The target was a DUF982 domain-containing protein from Phyllobacteriaceae.

Target sequence, possibly a single domain of the protein: MNRGYFSPPVTVALLIDRVGVYRNVLSAEEAARLLVGYWPKKGRAKRFAAMRACLEVGEGRADAKVARAAFIAAVHEAEIYVKD

Starting minibinder sequence: SRPRRPIFDLLRVVLRLAAEEAEALLAALPLSEEEREEEAQEILDELQKYFARLSKKGIENEGLYSEEDFEEIVRNAEEIVRRKREERARRAAQ

Predicted structure:
Amino acid sequence: MNRGYFSPPVTVALLIDRVGVYRNVLSAEEAARLLVGYWPKKGRAKRFAAMRACLEVGEGRADAKVARAAFIAAVHEAEIYVKD
Amino acid sequence: SRPRRPIFDLLRVVLRLAAEEAEALLAALPLSEEEREEEAQEILDELQKYFARLSKKGIENEGLYSEEDFEEIVRNAEEIVRRKREERARRAAQ
């Protein structure tokens, strides 16, 4: 298993159980959990691409940078705020 | 003690089931690639509620699931796909 550590991490603001929380996403593994379990209902096309990229990283077929870029694109499509 | 399944095994199953549902719809009706992905997203949204409940048990702390938890997740995902097929059939009959 490859966790796919992000360099740097991606910090996002998510709505979990109707509460806004910041999540510091350190890896493709953590990104996959958010994509599956805590994603909003909008911004869907890039959600799948990000999930696929994270899987490729976890199986050792892609660099973590690929999943990081795909995750950020999905975050932007879903209008999730990224903290600077 | 008991082996645990990583989140990537779950992701593989979820992506497979979503793709299979989209393929089934294509066989029944002509759909664009965008429409197929939208149907797959509905499956993921249904699973999201279930996955959130699992995180309450602390299963996500290590990114692993017990074999029993994993089997339960797969059963629920397959049931969601079955229910959506029935719902579509019911709407088509109206």
């Amino acid at each position: 298993m490859n966790r796919g550590y992000f360099s740097p991490p991606v910090t996002v603001a998510l709505l979990i159980d109707r509460v806004g929380v910041y999540r510091n996403v350190l890896s493709a593994e953590e990104a996959a959990r958010l994509l599956v379990g805590y994603w909003p209902k909008k911004g869907r096309a890039k959600r799948f691409a990000a999930m696929r990229a994270c899987l490729e990283v976890g199986e050792g077929r892609a660099d973590a940078k690929v999943a990081r870029a795909a995750f950020i694109a999905a975050v932007h499509e879903a209008e999730i705020y990224v903290k600077d | 003690s008991r082996p645990r399944r990583p989140i990537f095994d779950l992701l593989r199953v979820v992506l497979r089931l979503a793709a299979e549902e989209a393929e089934a719809l294509l066989a029944a009706l002509p759909l664009s690639e965008e429409e197929r992905e939208e149907e797959a997203q509905e499956i993921l949204d249904e699973l999201q509620k279930y996955f959130a409940r699992l995180s309450k048990k602390g299963i996500e702390n290590e990114g692993l699931y017990s074999e029993e938890d994993f089997e339960e997740i797969v059963r629920n995902a397959e049931e969601i796909v079955r229910r959506k097929r029935e719902e579509r059939a019911r709407r088509a009959a109206q």

All structures and effects on binding described here were predicted by computation, not measured.

The first round tested Glu38Tyr, which ranked about level with the starting design. Glu38, on the binder's second helix, had formed a salt bridge with target Arg44, whereas the uncharged tyrosine only grazed that residue. The charge pair therefore seemed to contribute little. The starting design remained the parent, the best design so far and the basis for the next swap.

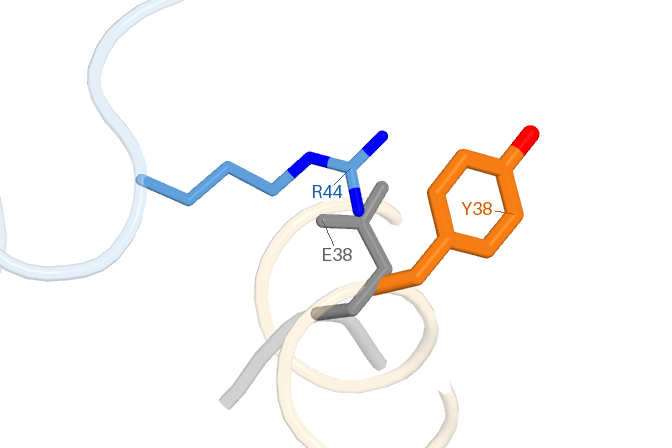
Glu38Tyr is shown with target Arg44, with the old side chain in gray, the new one in orange and the target in blue. Only one of the repeated predictions is pictured each time, with dashes for its possible hydrogen bonds; the text counts only contacts that most of the models share.

Glu38Lys had a neutral predicted effect and was not kept. Reversing the charge removed the salt bridge to target Arg44 and left position 38 without a lasting partner. Binder Leu15 also lost target Arg52, and binder Ala18 lost target Phe48. With acidic, aromatic and basic residues faring alike, position 38 appeared peripheral.

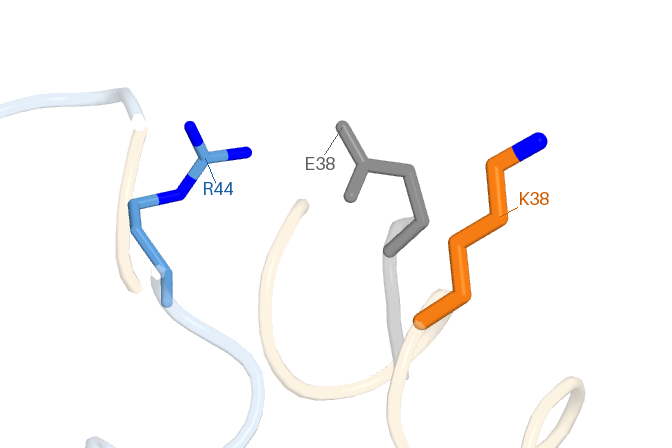
Glu38Lys is shown with target Arg44.

Arg12Tyr + Phe51Tyr scored about the same as the parent, which stayed in place. On the first helix, Arg12 had lain against target Leu55 and paired with Glu59; tyrosine kept Leu55 and reached Met1 but could not form the salt bridge. On the second helix, either ring at position 51 met target Val36. The binder shifted, so that its Leu11 gained target Ala32, Arg33 and Val36, while its Pro6 left Met1 and its Phe8 left Cys54 and Leu55. These gains and losses may have offset each other.

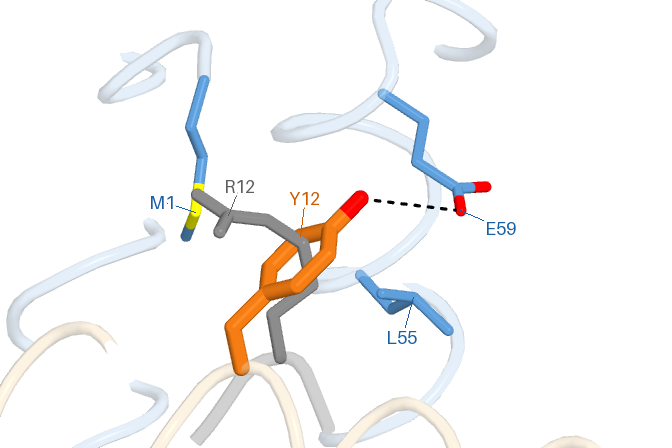
Arg12Tyr is shown with target Met1, Leu55 and Glu59, the old binder overlaid on the new pose.

Pro6Trp + Phe8Lys was disfavored by the calculation and set aside. In the parent, loop residue Pro6 touched target Met1, and Phe8 on the first helix sat among target Ala28, Glu29, Cys54, Leu55 and Gly58. The variant could not be placed reliably, so its contacts were unknown. A charged lysine would plausibly suit that largely nonpolar patch poorly, although the bulky tryptophan could also have been responsible.

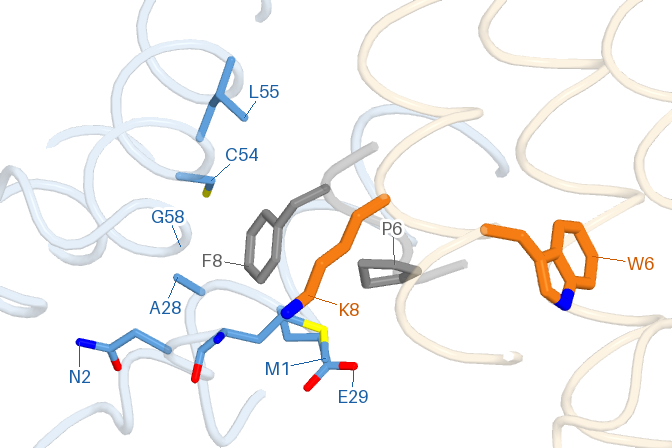
Pro6Trp + Phe8Lys is overlaid on the earlier pose, with target Met1, Asn2, Ala28, Glu29, Cys54, Leu55 and Gly58.

Gln41Phe scored far above the parent. On the second helix, Gln41 had hydrogen-bonded to target Arg47 and the backbone of Arg44 while resting against Arg44 and Phe48. Phenylalanine gave up both hydrogen bonds, kept the packing and extended it to Ala45. Elsewhere, binder Leu11 gained target Cys54, and binder Ala40 lost Phe48. A broad nonpolar ring probably covered target Phe48 and its neighbors better than a polar amide, which is costly to take out of water. This variant became the parent.

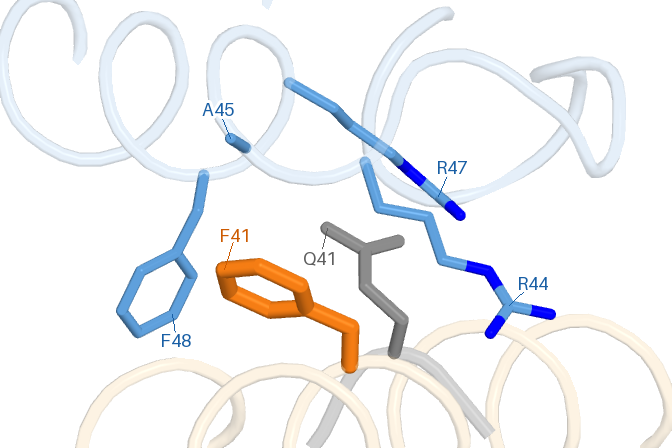
Gln41Phe is shown with target Arg44, Ala45, Arg47 and Phe48.

Ile7Ala ranked worse than the new parent and was dropped. Ile7, on the first helix, had spanned target Glu29, Ala32 and Arg33, of which alanine reached only Arg33. Binder Phe8 traded target Leu55 for Ala32 and binder Leu11 gained Val36, while binder Pro6 lost Met1 and binder Asp45 lost its salt bridge to Arg47. In this background, a methyl group seemed too small to replace the branched side chain.

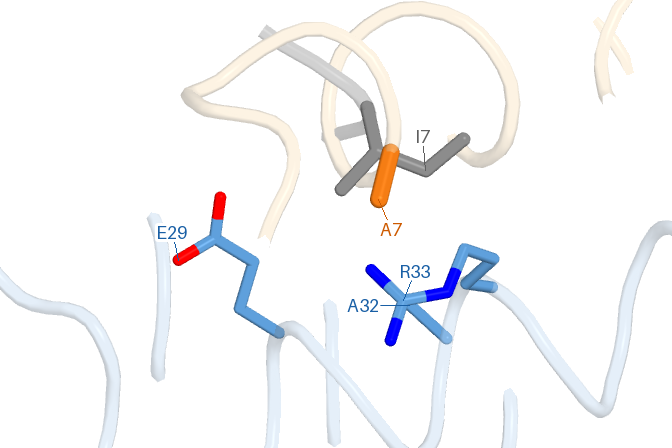
Ile7Ala is shown with target Glu29, Ala32 and Arg33.

For Phe8Leu, the predicted effect was strongly negative, and the parent was retained. The ring had touched target Met1, Ala28, Glu29, Cys54, Leu55 and Gly58, but leucine held only Met1 and Gly58. Binder Ile7 also lost target Ala32, and binder Asp45 no longer paired with Arg47. Hydrophobicity alone was apparently insufficient at position 8, where the width of a ring could bridge separate helical stretches of the target.

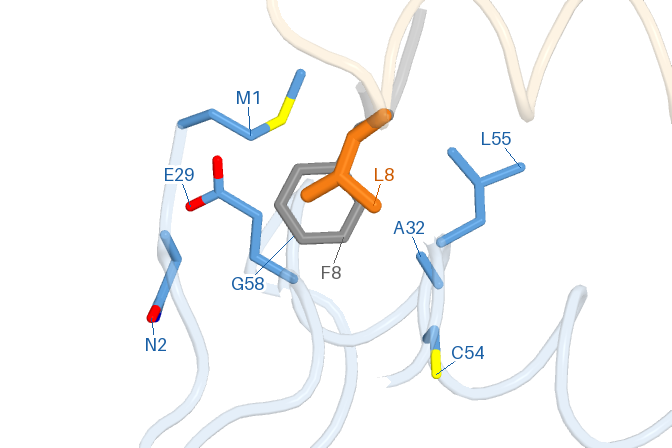
Phe8Leu is shown with target Met1, Asn2, Glu29, Ala32, Cys54, Leu55 and Gly58.

Arg12Leu scored far below the parent and was discarded. Leucine kept target Leu55 and added Met1 and Gly58, but forfeited the salt bridge with Glu59. As the binder repositioned, its Asp9 met target Met1 and its Leu11 met Arg33 and Val36, while its Ile7 lost Ala32 and its Phe8 lost Ala28 and Cys54. The missing bridge was unlikely to be the whole cause, since Arg12Tyr + Phe51Tyr had lost it without penalty. The smaller side chain may also have seated the first helix less well.

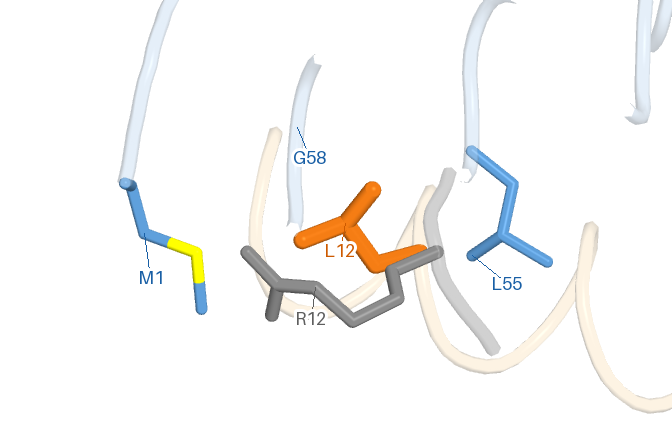
Arg12Leu is shown with target Met1, Leu55 and Gly58, the old binder overlaid on the new pose.

The calculation favored Leu15Val + Glu62Asp, and both swaps were carried forward. On the first helix, valine kept the same target neighbors as leucine: Phe48, Met51, Arg52 and Leu55. In a binder loop, Asp62 formed a salt bridge with target Arg33 where Glu62 had made a backbone hydrogen bond. Binder Glu60 gained a salt bridge to target Arg23, although binder Phe8 lost Cys54 and Leu55. Better charge pairing along the loop was a possible explanation, but the round did not separate the two swaps.

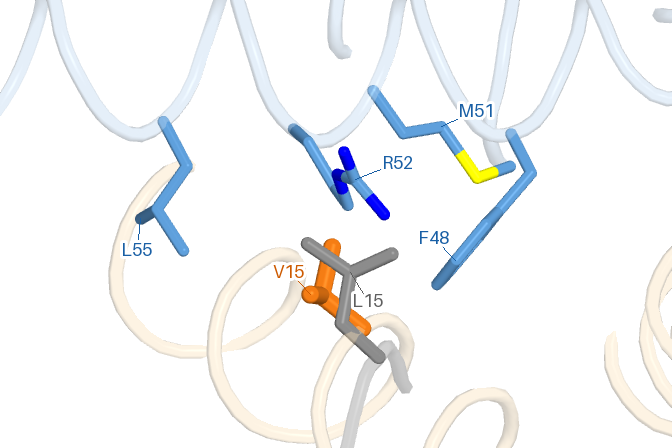
Leu15Val is shown with target Phe48, Met51, Arg52 and Leu55.

Ile7Ala + Ala40Ile ranked about even with this parent and was not adopted. Ala7 again kept only target Arg33, and position 40 on the second helix had no persistent target contact with either residue. Binder Leu11 gained target Ala32 and Val36, while binder Ile59 lost Arg33 and binder Glu60 lost Arg23. The earlier cost of Ile7Ala was not seen, perhaps because Leu11 covered the vacated surface, but both the background and the accompanying swap were new.

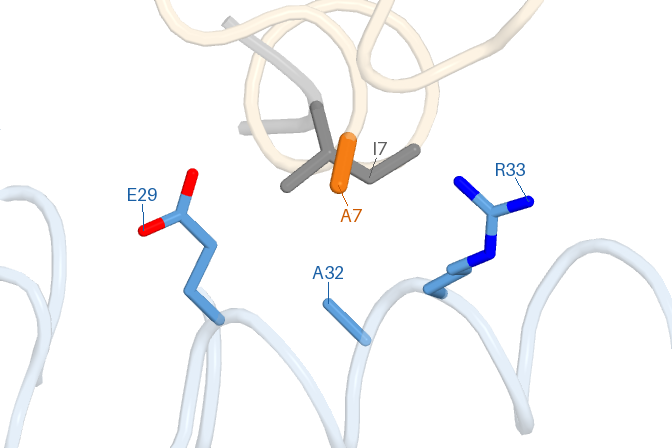
Ile7Ala is shown with target Glu29, Ala32 and Arg33.

Ile59Leu was strongly disfavored, so the parent stood. Ile59 had rested against target Arg33 from a binder loop, whereas leucine found no stable contact. The two residues differ only in branching, which might have mattered for the shape of the loop. The small change in contacts did not by itself explain so large an effect.

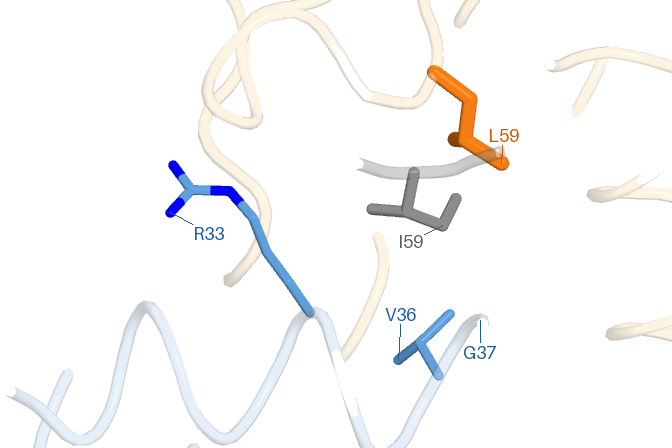
Ile59Leu is shown with target Arg33, Val36 and Gly37.

Glu38Leu scored on a par with the parent and was not retained. By this stage Glu38 only brushed target Gly43 and Arg44, and leucine likewise skimmed Arg44, again suggesting a tolerant position. Binder Asp62 gained a backbone hydrogen bond to target Arg33, while binder Ile59 lost Arg33 and binder Glu60 lost its bridge to Arg23.

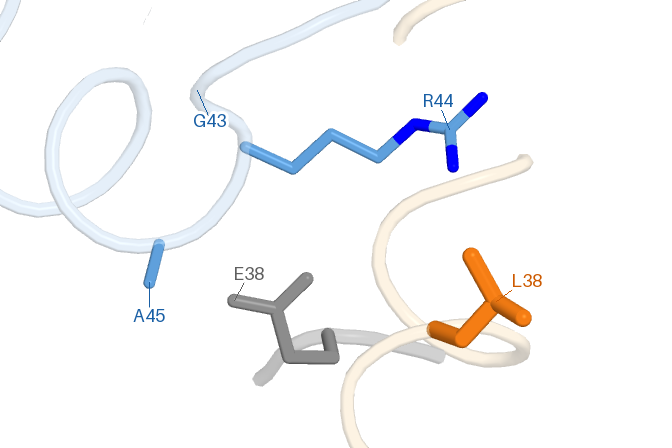
Glu38Leu is shown with target Gly43, Arg44 and Ala45.

The predicted effect of Glu60Thr was neutral, leaving the parent unchanged. Loop residue Glu60 had paired with target Arg23 and leaned on Tyr38, and the short, uncharged threonine did neither. Binder Phe8 regained target Cys54, and binder Ile59 lost Arg33. The Arg23 salt bridge thus appeared dispensable, as charge pairs exposed to water often are.

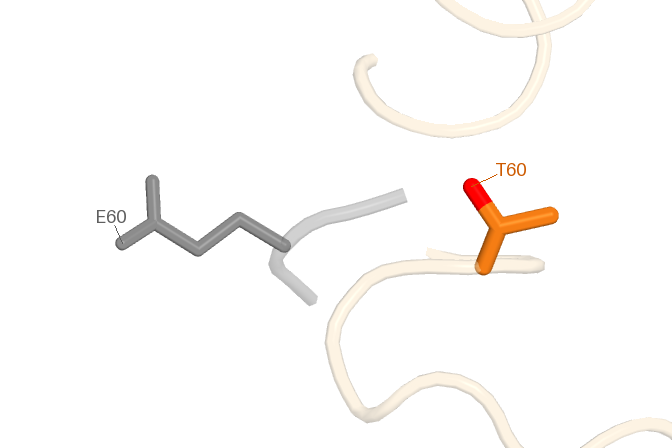
Glu60Thr is shown with the old binder overlaid on the new pose and no target residue near enough to draw.

Val15Leu + Ala40Ile was neither favored nor disfavored, and the parent was kept. Leu15 held target Phe48, Met51 and Arg52 but not Leu55, and Ile40 reached Phe48, which alanine had not. Binder Phe8 regained target Cys54 and Leu55, binder Leu44 moved from Met51 to Phe48, and binder Asp45 and Ile59 lost Arg47 and Arg33, respectively. The harmless return to leucine hinted that Glu62Asp had supplied the earlier gain, although Ala40Ile confounded the comparison.

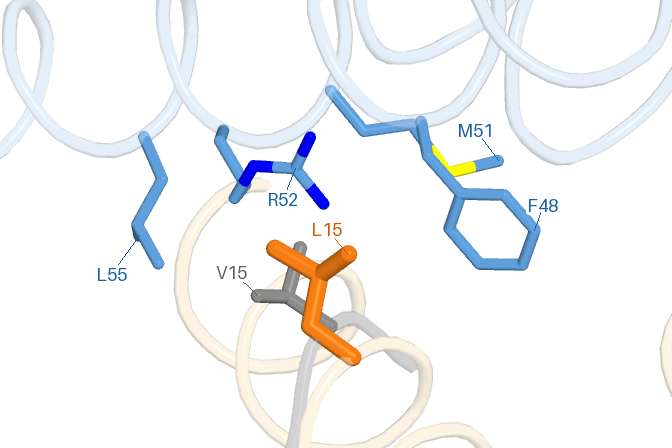
Val15Leu is shown with target Phe48, Met51, Arg52 and Leu55.

Pro6Gly ranked better than the parent and replaced it. Proline had touched target Met1, whereas glycine made no sustained contact. Binder Ile59 also lost target Arg33, and binder Glu60 lost Arg23, so the contacts did not account for the gain. A more flexible backbone just ahead of the first helix may have let that helix settle more easily.

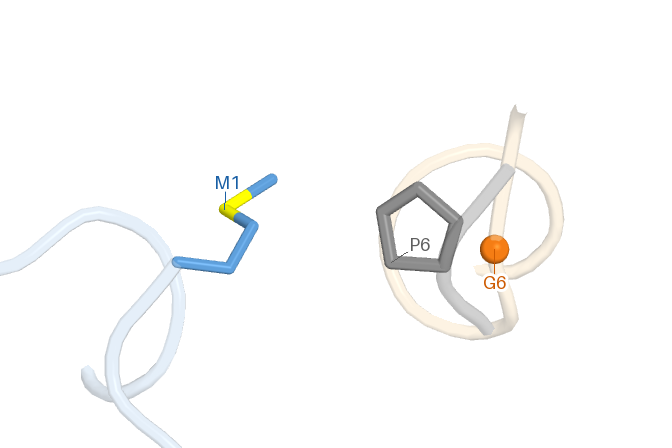
Pro6Gly is shown with target Met1.

Phe51Lys had a large negative predicted effect and was rejected. Phe51 had covered target Val36, but lysine lay against Gly37 instead. On the first helix, binder Ile7 lost target Glu29 and binder Val14 lost Met51. Since tyrosine had kept the Val36 contact in an earlier, neutral double swap, this nonpolar spot seemed to suit an aromatic ring better than a flexible, charged chain.

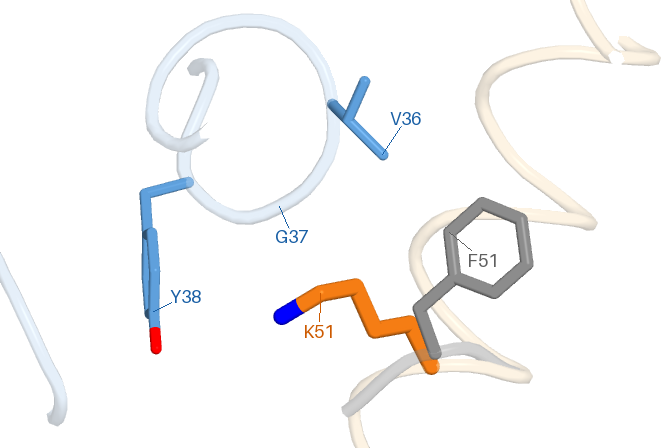
Phe51Lys is shown with target Val36, Gly37 and Tyr38.

With Leu44Tyr, the design ranked far worse, and the swap was not kept. Leu44, on the second helix, had fitted against target Arg47 and Met51, while tyrosine met only Phe48. Binder Asp45 lost its salt bridge to Arg47, and binder Gln48 lost its packing against target Tyr38. The longer, hydroxyl-tipped ring probably did not fit the space used by leucine and unsettled its neighbors.

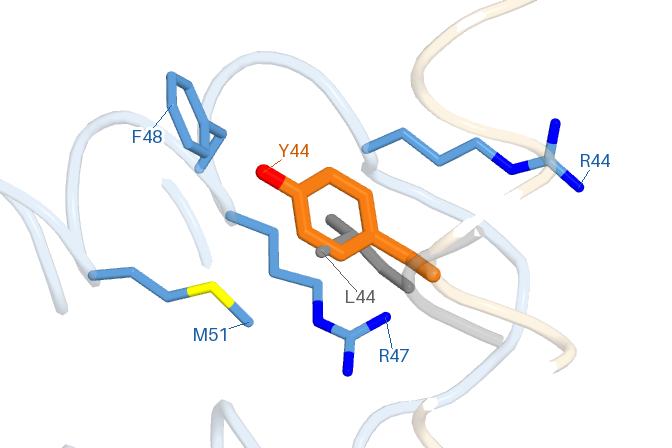
Leu44Tyr is shown with target Arg44, Arg47, Phe48 and Met51.

Leu11Ser scored far below the parent and was also discarded. From the first helix, Leu11 had contacted target Met51, Cys54 and Leu55. Serine lost all of these and only glanced off Arg33, and binder Ile7 lost target Glu29. A small polar residue presumably left this hydrophobic surface poorly covered.

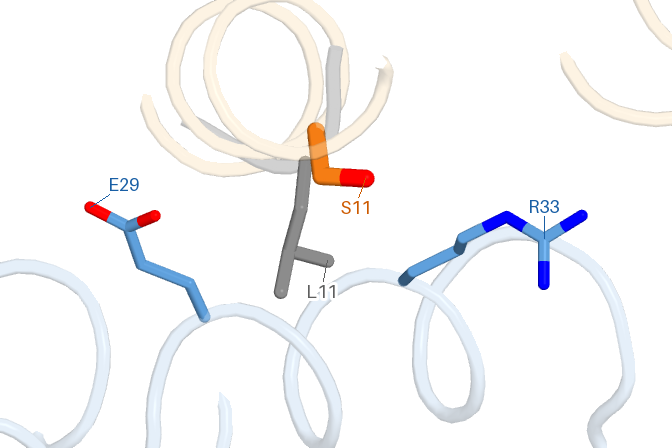
Leu11Ser is shown with target Glu29 and Arg33, the old binder overlaid on the new pose.

The best design overall carried Pro6Gly + Leu15Val + Gln41Phe + Glu62Asp. It ranked far better than the starting design, and its interface was predicted with confidence.

Final minibinder sequence: SRPRRGIFDLLRVVVRLAAEEAEALLAALPLSEEEREEEAFEILDELQKYFARLSKKGIENDGLYSEEDFEEIVRNAEEIVRRKREERARRAAQ

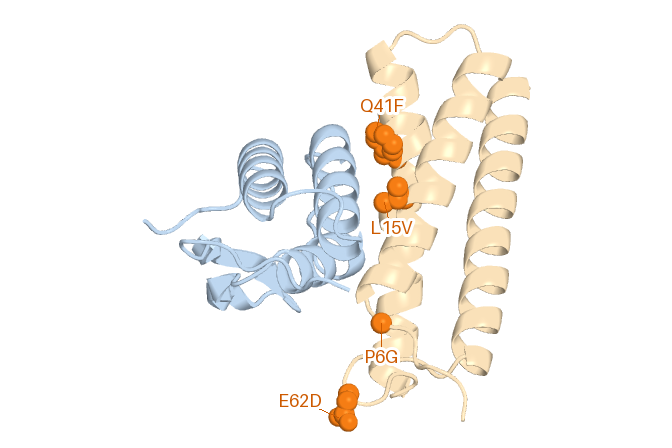
The final complex is shown with the target in pale blue, the binder in pale orange and the side chains that differ from the start as orange spheres.

Taken together, the predictions favored a binder whose two helices covered the target's nonpolar helical surface with closely fitted side chains. On the first helix, this meant an aromatic ring at position 8 against target Met1, Ala28, Glu29 and Gly58, and leucine at 11 against Met51, Cys54 and Leu55. Isoleucine was the safer choice at 7, arginine at 12 paired with target Glu59, and valine or leucine served at 15. On the second helix, the preferences were phenylalanine at 41 against target Arg44, Ala45 and Phe48, leucine at 44 against Arg47 and Met51, and an aromatic residue at 51 over Val36. Binder Asp45 added salt bridges to target Arg44 and Arg47, and binder Gln48 hydrogen-bonded to Arg47 and the backbone of Tyr38 and Trp39, though neither position was varied.

In the binder's loops, the calculation favored glycine at 6, isoleucine at 59 and possibly aspartate at 62, even though none held a steady contact in the final model. Salt bridges from binder positions 38 and 60 made little predicted difference. The changes to avoid were smaller or polar residues at 8 and 11, lysine at 51, a bulky ring at 44, and leucine at 12 or 59.